Interviewer: The target is propionyl-CoA carboxylase from Pseudomonadota, possibly a single domain of it: MPGHQRKVGSEWVVQMEGKDYPVVVTPIPGGYSVTHGADRYDLVSDWKFGELVFRGTCNGTPICLQLERIGLLYRVVHFGKQVKATVMTANAARMLALMPKKLPPDLSKFLLSPMPGLLREVSVAAGQQVSAGEKLAVIEAMKMENVLKAELDCKVKKIVATPGESLSVDQVIIEFE

The starting minibinder is: GIIPLILAVLAYQFALLNPAYDKEFEKAFDRYMKRVKENGGDDEEAYRRFLAELEQMQDDAEEEARRQ

Co-folded model of the target and the binder:
Amino acid sequence: MPGHQRKVGSEWVVQMEGKDYPVVVTPIPGGYSVTHGADRYDLVSDWKFGELVFRGTCNGTPICLQLERIGLLYRVVHFGKQVKATVMTANAARMLALMPKKLPPDLSKFLLSPMPGLLREVSVAAGQQVSAGEKLAVIEAMKMENVLKAELDCKVKKIVATPGESLSVDQVIIEFE
Amino acid sequence: GIIPLILAVLAYQFALLNPAYDKEFEKAFDRYMKRVKENGGDDEEAYRRFLAELEQMQDDAEEEARRQ
């Protein structure tokens, strides 16, 4: 449609609690109007990026929320309830839907390294029965120790990686029966 | 409950973002998808790089918005 807002303009998707919420955002005096389906929310605020508290009005009613960015997520707190959400343009959301779905790691068969790093120790031995939550290995990455734990009750078949070895992402450390 | 309010506030934040965001997103996404196709579908390192690029783009967009 020629003449509508620019490509990044007014269409966004909010992702939270496993659902996508398409919204349309339009400027208004003192803020923005946000539409989700048939619902409209006129927000007026002096809020600036970096401020931890959003204060303003929503459809004339005073509101106050805490906002914190954590990587690509936003943690929003209102009256003691909190939600983590991600926001993107509608175009970005459409492109992400084209990504091949990743197969989950088979955690019943293998312990894989989640990151590049140095294998500091392997805390279990071949033949050992382990419980979910039990420490399996420690990787040093970015000057920090990262403890890898069993996700399921399982039995160690063999130790594939050697302490002192530099690991790549998804390199097998332990094989389970 | 609070879901519509959260949607509205988060969308408000993103209305302030840099208009070039979609162009940079497309570039990062294309790099990721090329890698995935070359490797037959799944490339965890390429995915982690893609996420890191997205985080950097978000940082840049917020910094630009603060200057306004």

All structures and outcomes here are computational predictions, untested by experiment.

The first trial is I6→M/P19→K/R48→N. Binder I6 lies against the target's M16, V76 and V83, while P19 and R48 only graze the target. What happens?

Designer: Predicted binding is about the same, so the starting sequence remains the working design. M6 keeps the target's V76 and V83 and trades M16 for V77 and H78, apparently an even exchange between hydrophobic side chains.

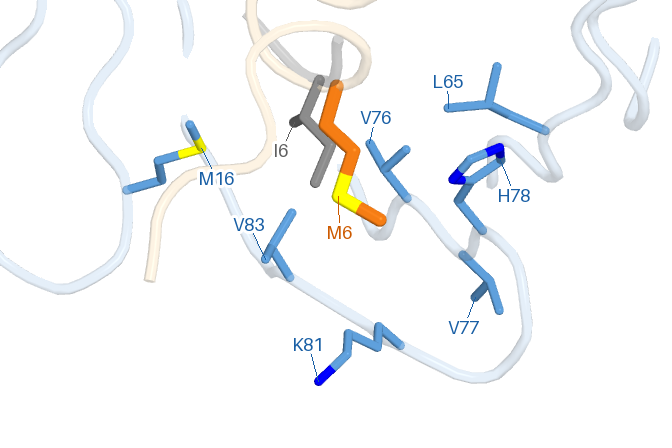
I6→M among target M16, V76, H78 and V83, with the old side chain gray, the new orange and the target blue. The close-ups each come from a single predicted structure, whose polar contacts are dashed; the discussion ignores those that don't recur across predictions.

Interviewer: Next is F25→L/F29→G, in the second helix. F25 covers the target's A92, M95 and L96, and F29 meets M95 and M99.

Designer: The pair is predicted to impair binding. L25 retains only target A92, G29 hardly reaches the methionines, and the binder repositions. This hydrophobic patch probably needs more bulk, and glycine may also loosen the helix.

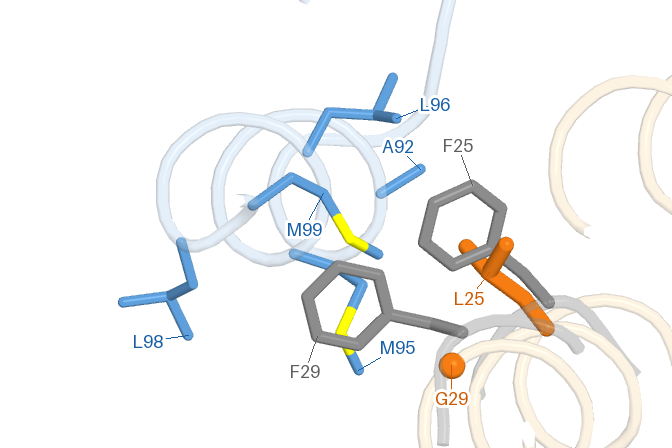
F25→L/F29→G beside target A92, M95, L96 and M99.

Interviewer: What about L17→I/D59→E? L17 touches target F49, and D59 forms a salt bridge with target R69.

Designer: Binding is expected to hold steady. I17 leaves F49 to brush the target's V8 and W12, and E59 only skims R69. Neither original contact looks essential.

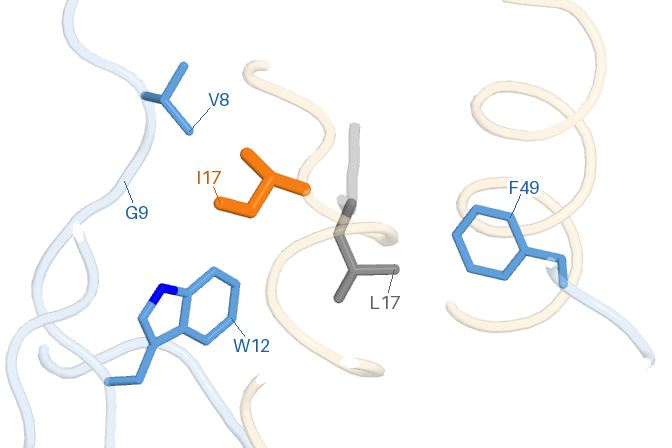
L17→I with target V8, W12 and F49.

Interviewer: Now P4→Q/D30→T/E55→L. P4 rests on target Y41 and D30 grazes M95. E55 lies against target G71 and L72, with a backbone hydrogen bond to R69.

Designer: The prediction hardly moves. Q4 still meets target Y41, T30 has no lasting contact, and L55 keeps G71 and L72 without the hydrogen bond. That surface seems to accept a neutral side chain as readily as an acid.

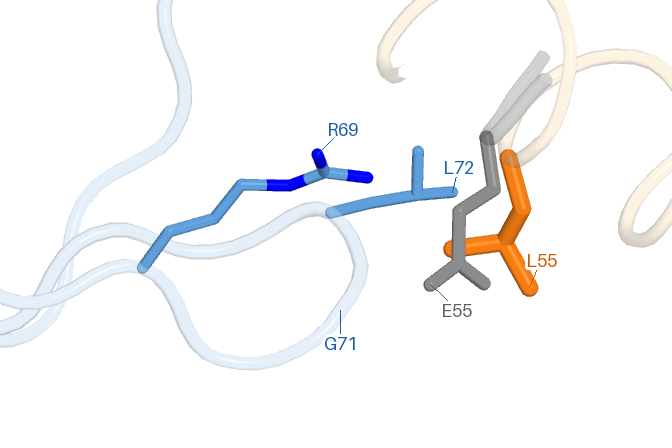
E55→L near target R69, G71 and L72.

Interviewer: F14→M/E55→Q revisits position 55 and replaces a first-helix ring that touches the target's W12, Y74 and V87.

Designer: Predicted binding is essentially unchanged. Q55 keeps the same two neighbors as leucine did, but M14 finds no consistent partner. The contacts don't explain why losing the ring costs so little.

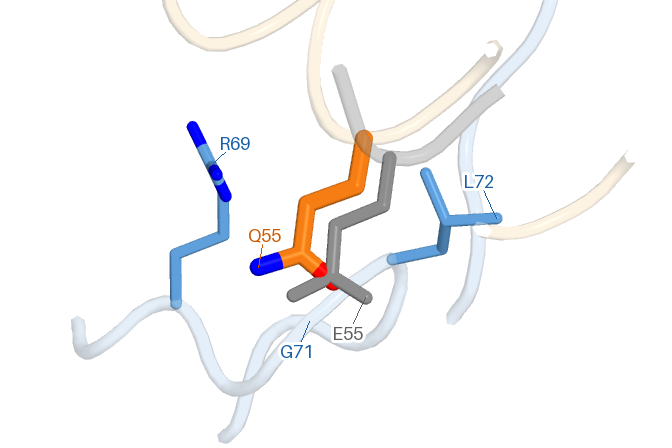
E55→Q near target R69, G71 and L72.

Interviewer: And V9→I/E62→Y? V9 sits against target F54, L65 and L67. E62 touches target F49, forms a salt bridge with R69 and hydrogen-bonds to Y74.

Designer: This is predicted to leave binding much as it was. I9 adds target L43. Y62 gives up the R69 and Y74 interactions but keeps F49 and hydrogen-bonds to the G50 backbone. Gains may offset losses.

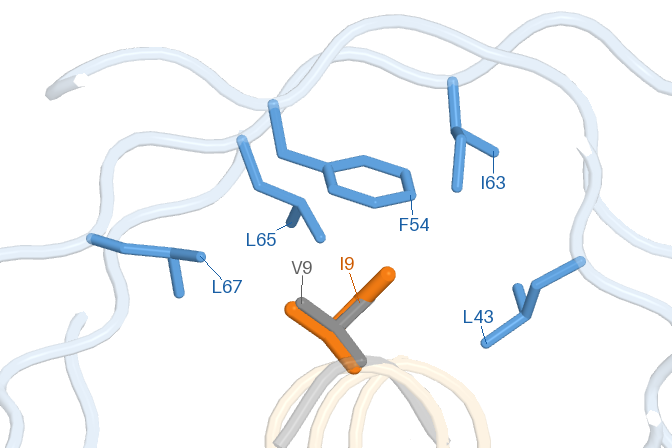
V9→I among target L43, F54, L65 and L67.

Interviewer: Then comes I6→E/L7→F. I6 has its hydrophobic neighbors, and L7 contacts the target's V14, M16, Y21 and H36.

Designer: No clear change in binding is predicted. F7 exchanges target Y21 for V23, staying in hydrophobic company. E6 lies against target V76 and H78, perhaps using its carbon stem while its charge escapes burial.

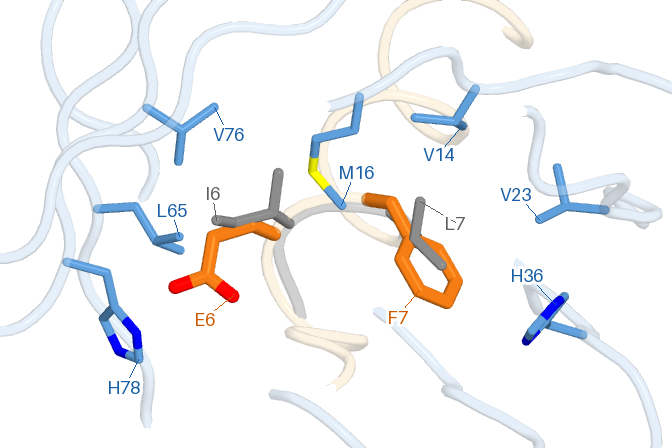
I6→E/L7→F with target V14, M16, V23, H36, V76 and H78.

Interviewer: How about L16→K/M33→V/D59→E? L16 touches the target's Y32, W47 and F49, M33 touches P100, and D59 pairs with R69.

Designer: Computed binding stays level, so the working design is still the original. K16 and V33 lose regular contact, while E59 preserves the salt bridge. The hydrophobic contacts at 16 and 33 appear dispensable.

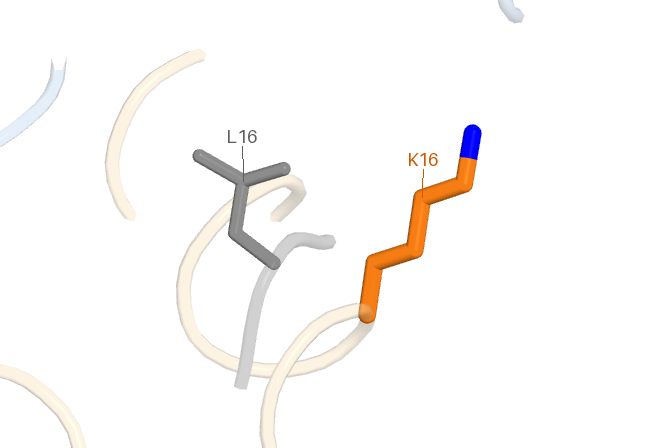
L16→K, with the old binder overlaid on the new pose and no target residue near enough to draw.

Interviewer: Next, D22→L/E55→P. D22 hydrogen-bonds to target T89, and E55, in the third helix, lies against target G71 and L72.

Designer: These are predicted to impair binding severely, and the binder can no longer be placed reliably. Leucine's side chain cannot make that hydrogen bond, and proline may distort the helix at a position that tolerated leucine and glutamine. Either could be responsible.

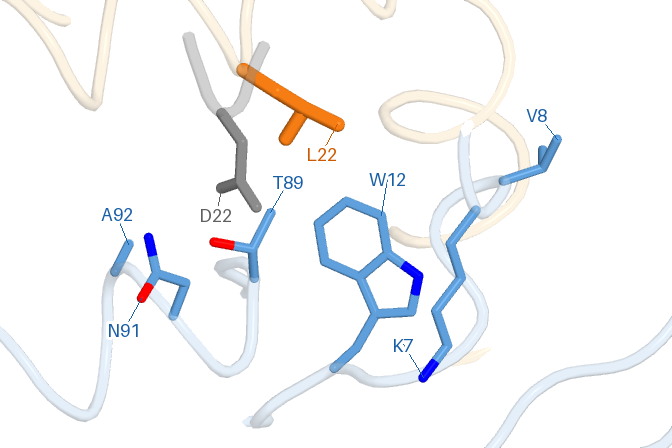
D22→L near target T89, N91 and A92.

Interviewer: L10→V/Y12→G shrinks two first-helix residues. L10 meets target Y74, V76 and V87. Y12 contacts target G31, Y32, L43 and F54 and hydrogen-bonds to the S45 backbone.

Designer: Together they are predicted to improve binding, and this becomes the working design. V10 retains only target V87, and G12 just grazes V25, Y32 and V34. Lost contacts don't explain a gain. Less bulk may let the helix settle more comfortably, but neither swap can be credited alone.

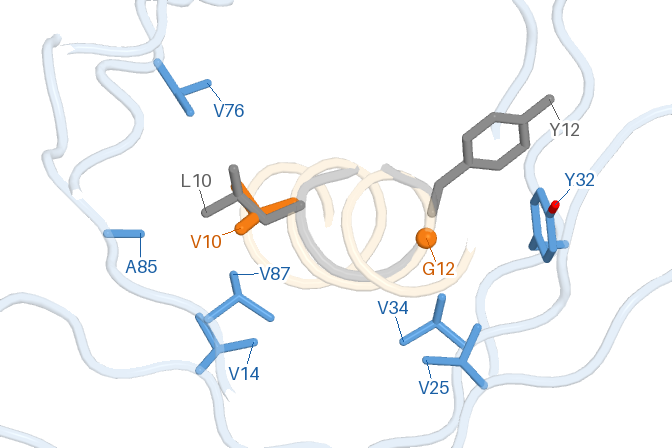
L10→V/Y12→G with target V25, Y32, V34 and V87.

Interviewer: On that background, what does I2→A/A11→D/L16→V do? I2 touches target H78, A11 faces V34, and L16 now rests on Y32.

Designer: It is predicted to diminish binding sharply, with no trustworthy placement from which to read contacts. Aspartate would bring a charge against a hydrophobic valine, a plausible cause, though the other swaps may contribute.

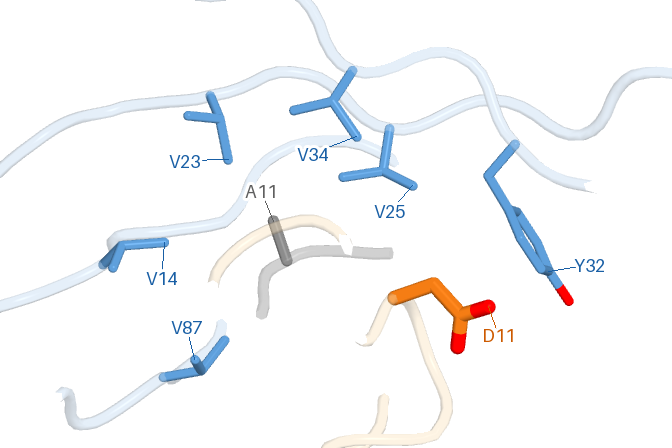
A11→D overlaid on the earlier design's pose, near target V14, V23, V25 and V34.

Interviewer: And A11→G/E26→D/F50→D? Besides A11's contact with target V34, E26 touches target M95 and hydrogen-bonds to N91, and F50 meets L96.

Designer: The predicted loss of binding is again large, and the binder's position is uncertain. Glycine removes a methyl group and may destabilize the helix, D26 has less reach, and D50 puts a charge where a hydrophobic ring was. Their effects can't be separated.

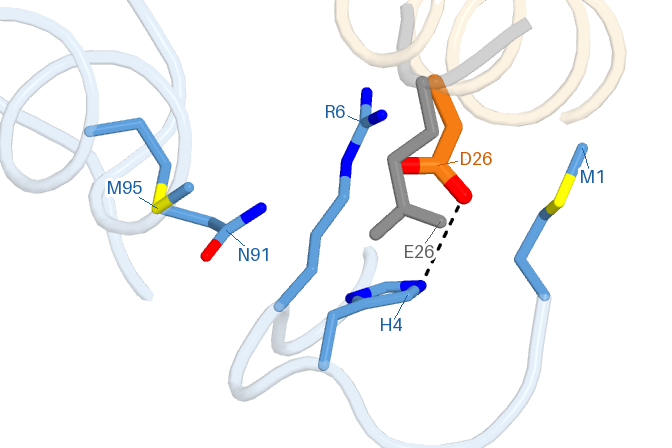
E26→D near target N91 and M95.

Interviewer: Now L7→K/D22→N. L7 still contacts the target's V14, M16, Y21 and H36, while D22 touches N91 and hydrogen-bonds to T89.

Designer: This trial is predicted to impair binding. N22 keeps the bond to target T89, although it loses N91, whereas K7 holds no stable contact. Since phenylalanine was tolerated at 7, the likelier problem is a charge at a hydrophobic site.

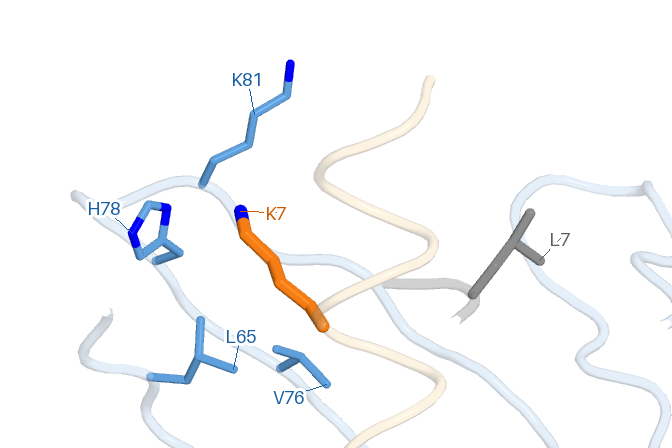
L7→K, with the old binder overlaid on the new pose, and target L65, V76, H78 and K81.

Interviewer: What of A11→E/A15→L/D42→E? A11 faces target V34, A15 touches W12 and V25, and the loop residue D42 skims K102.

Designer: The combination is predicted to diminish binding. The binder moves: E11 meets target V87 instead, L15 keeps only W12, and L7 loses M16 and Y21. E42 remains peripheral. The larger residues at 11 and 15 may not fit the original arrangement.

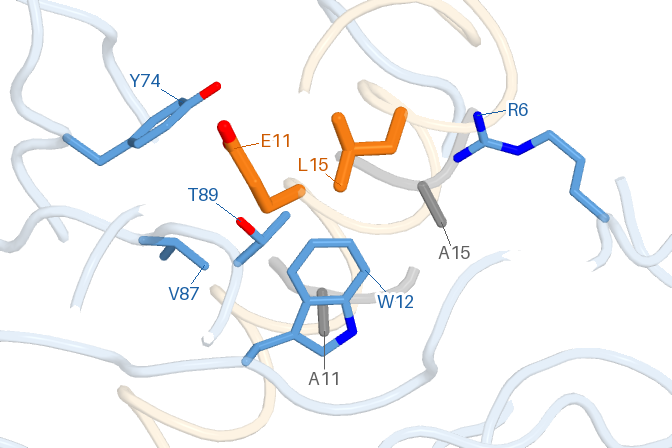
A11→E/A15→L, with the old binder overlaid on the new pose, near target W12, Y74 and V87.

Interviewer: Next is I3→L/Q13→P, both in the first helix. In the working design, I3 touches target M16, and Q13 touches W47 and L67.

Designer: They are predicted to boost binding, and both join the working design. L3 adds target Y21, and P13 nestles against Y32, W47 and F49. Proline often strains helices, but its ring can pair well with aromatic faces, which may help here. Either swap could supply the gain.

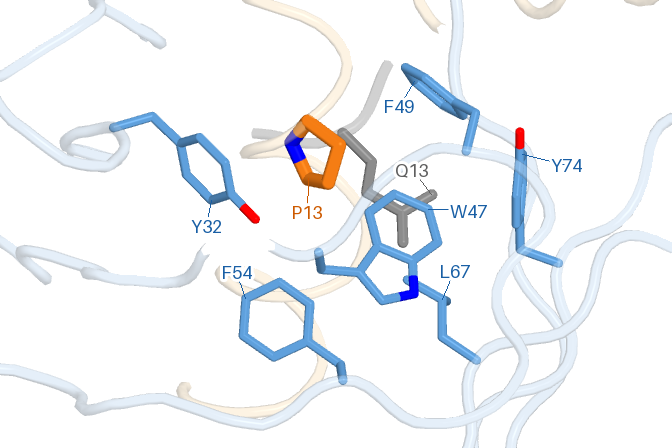
Q13→P among target Y32, W47, F49 and L67.

Interviewer: F14→D/Y47→E replaces two aromatics with acids. F14 contacts the target's W12, Y74 and V87, and binder Y47 lies against target M99.

Designer: That is predicted to impair binding greatly. E47 keeps target M99 and gains a salt bridge with K102, but D14 leaves its site, making a backbone hydrogen bond to R6 as the binder is displaced. Methionine was tolerated at 14, so the acid may matter more than the missing ring, though E47 could share the blame.

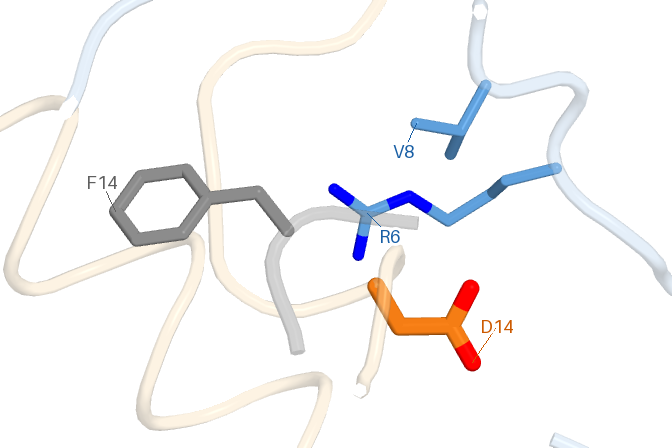
F14→D, with the old binder overlaid on the new pose, beside target R6 and V8.

Interviewer: And P4→G/L16→R/D42→Y? P4 rests on target Y41, L16 now only brushes F49, and D42 has no regular partner.

Designer: The trio is predicted to improve binding and is carried forward. R16 lies against target Y32, and Y42 against K102. G4 only grazes target Y41, but the binder's G1 backbone now hydrogen-bonds to it. Both new side chains pair a positive residue with an aromatic one, which may be favorable, although no swap is tested alone.

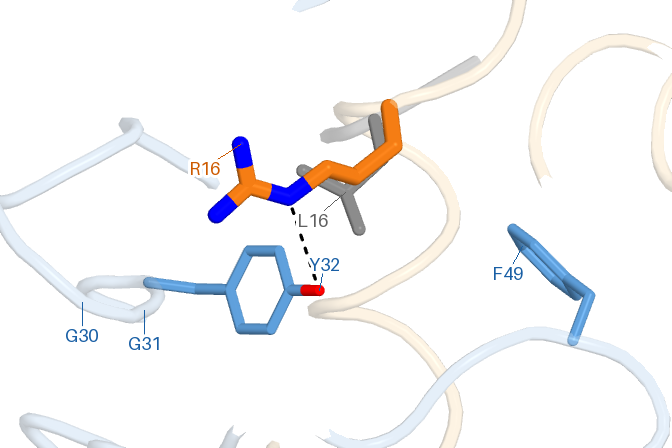
L16→R near target G30, G31, Y32 and F49.

Interviewer: Which design comes out best overall?

Designer: The one carrying I3→L/P4→G/L10→V/Y12→G/Q13→P/L16→R/D42→Y. It is predicted to bind far better than the start, with a confidently modelled interface: GILGLILAVVAGPFARLNPAYDKEFEKAFDRYMKRVKENGGYDEEAYRRFLAELEQMQDDAEEEARRQ

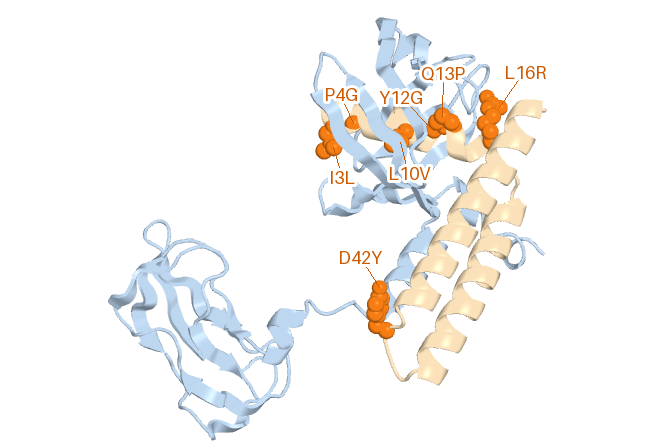
The final complex, with the target pale blue, the binder pale orange and the changed side chains as orange spheres.

Interviewer: So what does this target want from a binder?

Designer: The predictions favor a largely hydrophobic first helix against the target's strands, using binder L5, I6, L7, A8, V9, V10 and F14. More bulk isn't always helpful: valine at 10 with glycine at 12 does better than the larger originals, and every trial replacing A11 fares worse, though always alongside other swaps. P13 and R16 appear to suit the aromatic area around target Y32.

They also favor keeping large hydrophobic residues at binder 25, 29, 47 and 50, over the target's M95, L96 and M99, and a hydrogen-bonding residue at 22 for target T89. Binder Y42 offers a ring to target K102. The acids at binder 59 and 62 complement target R69 but seem individually replaceable.

The swaps to avoid, judging from these combined trials, are lysine at 7, acids at 11, 14, 47 or 50, proline at 55, and shrinking 25 and 29 together.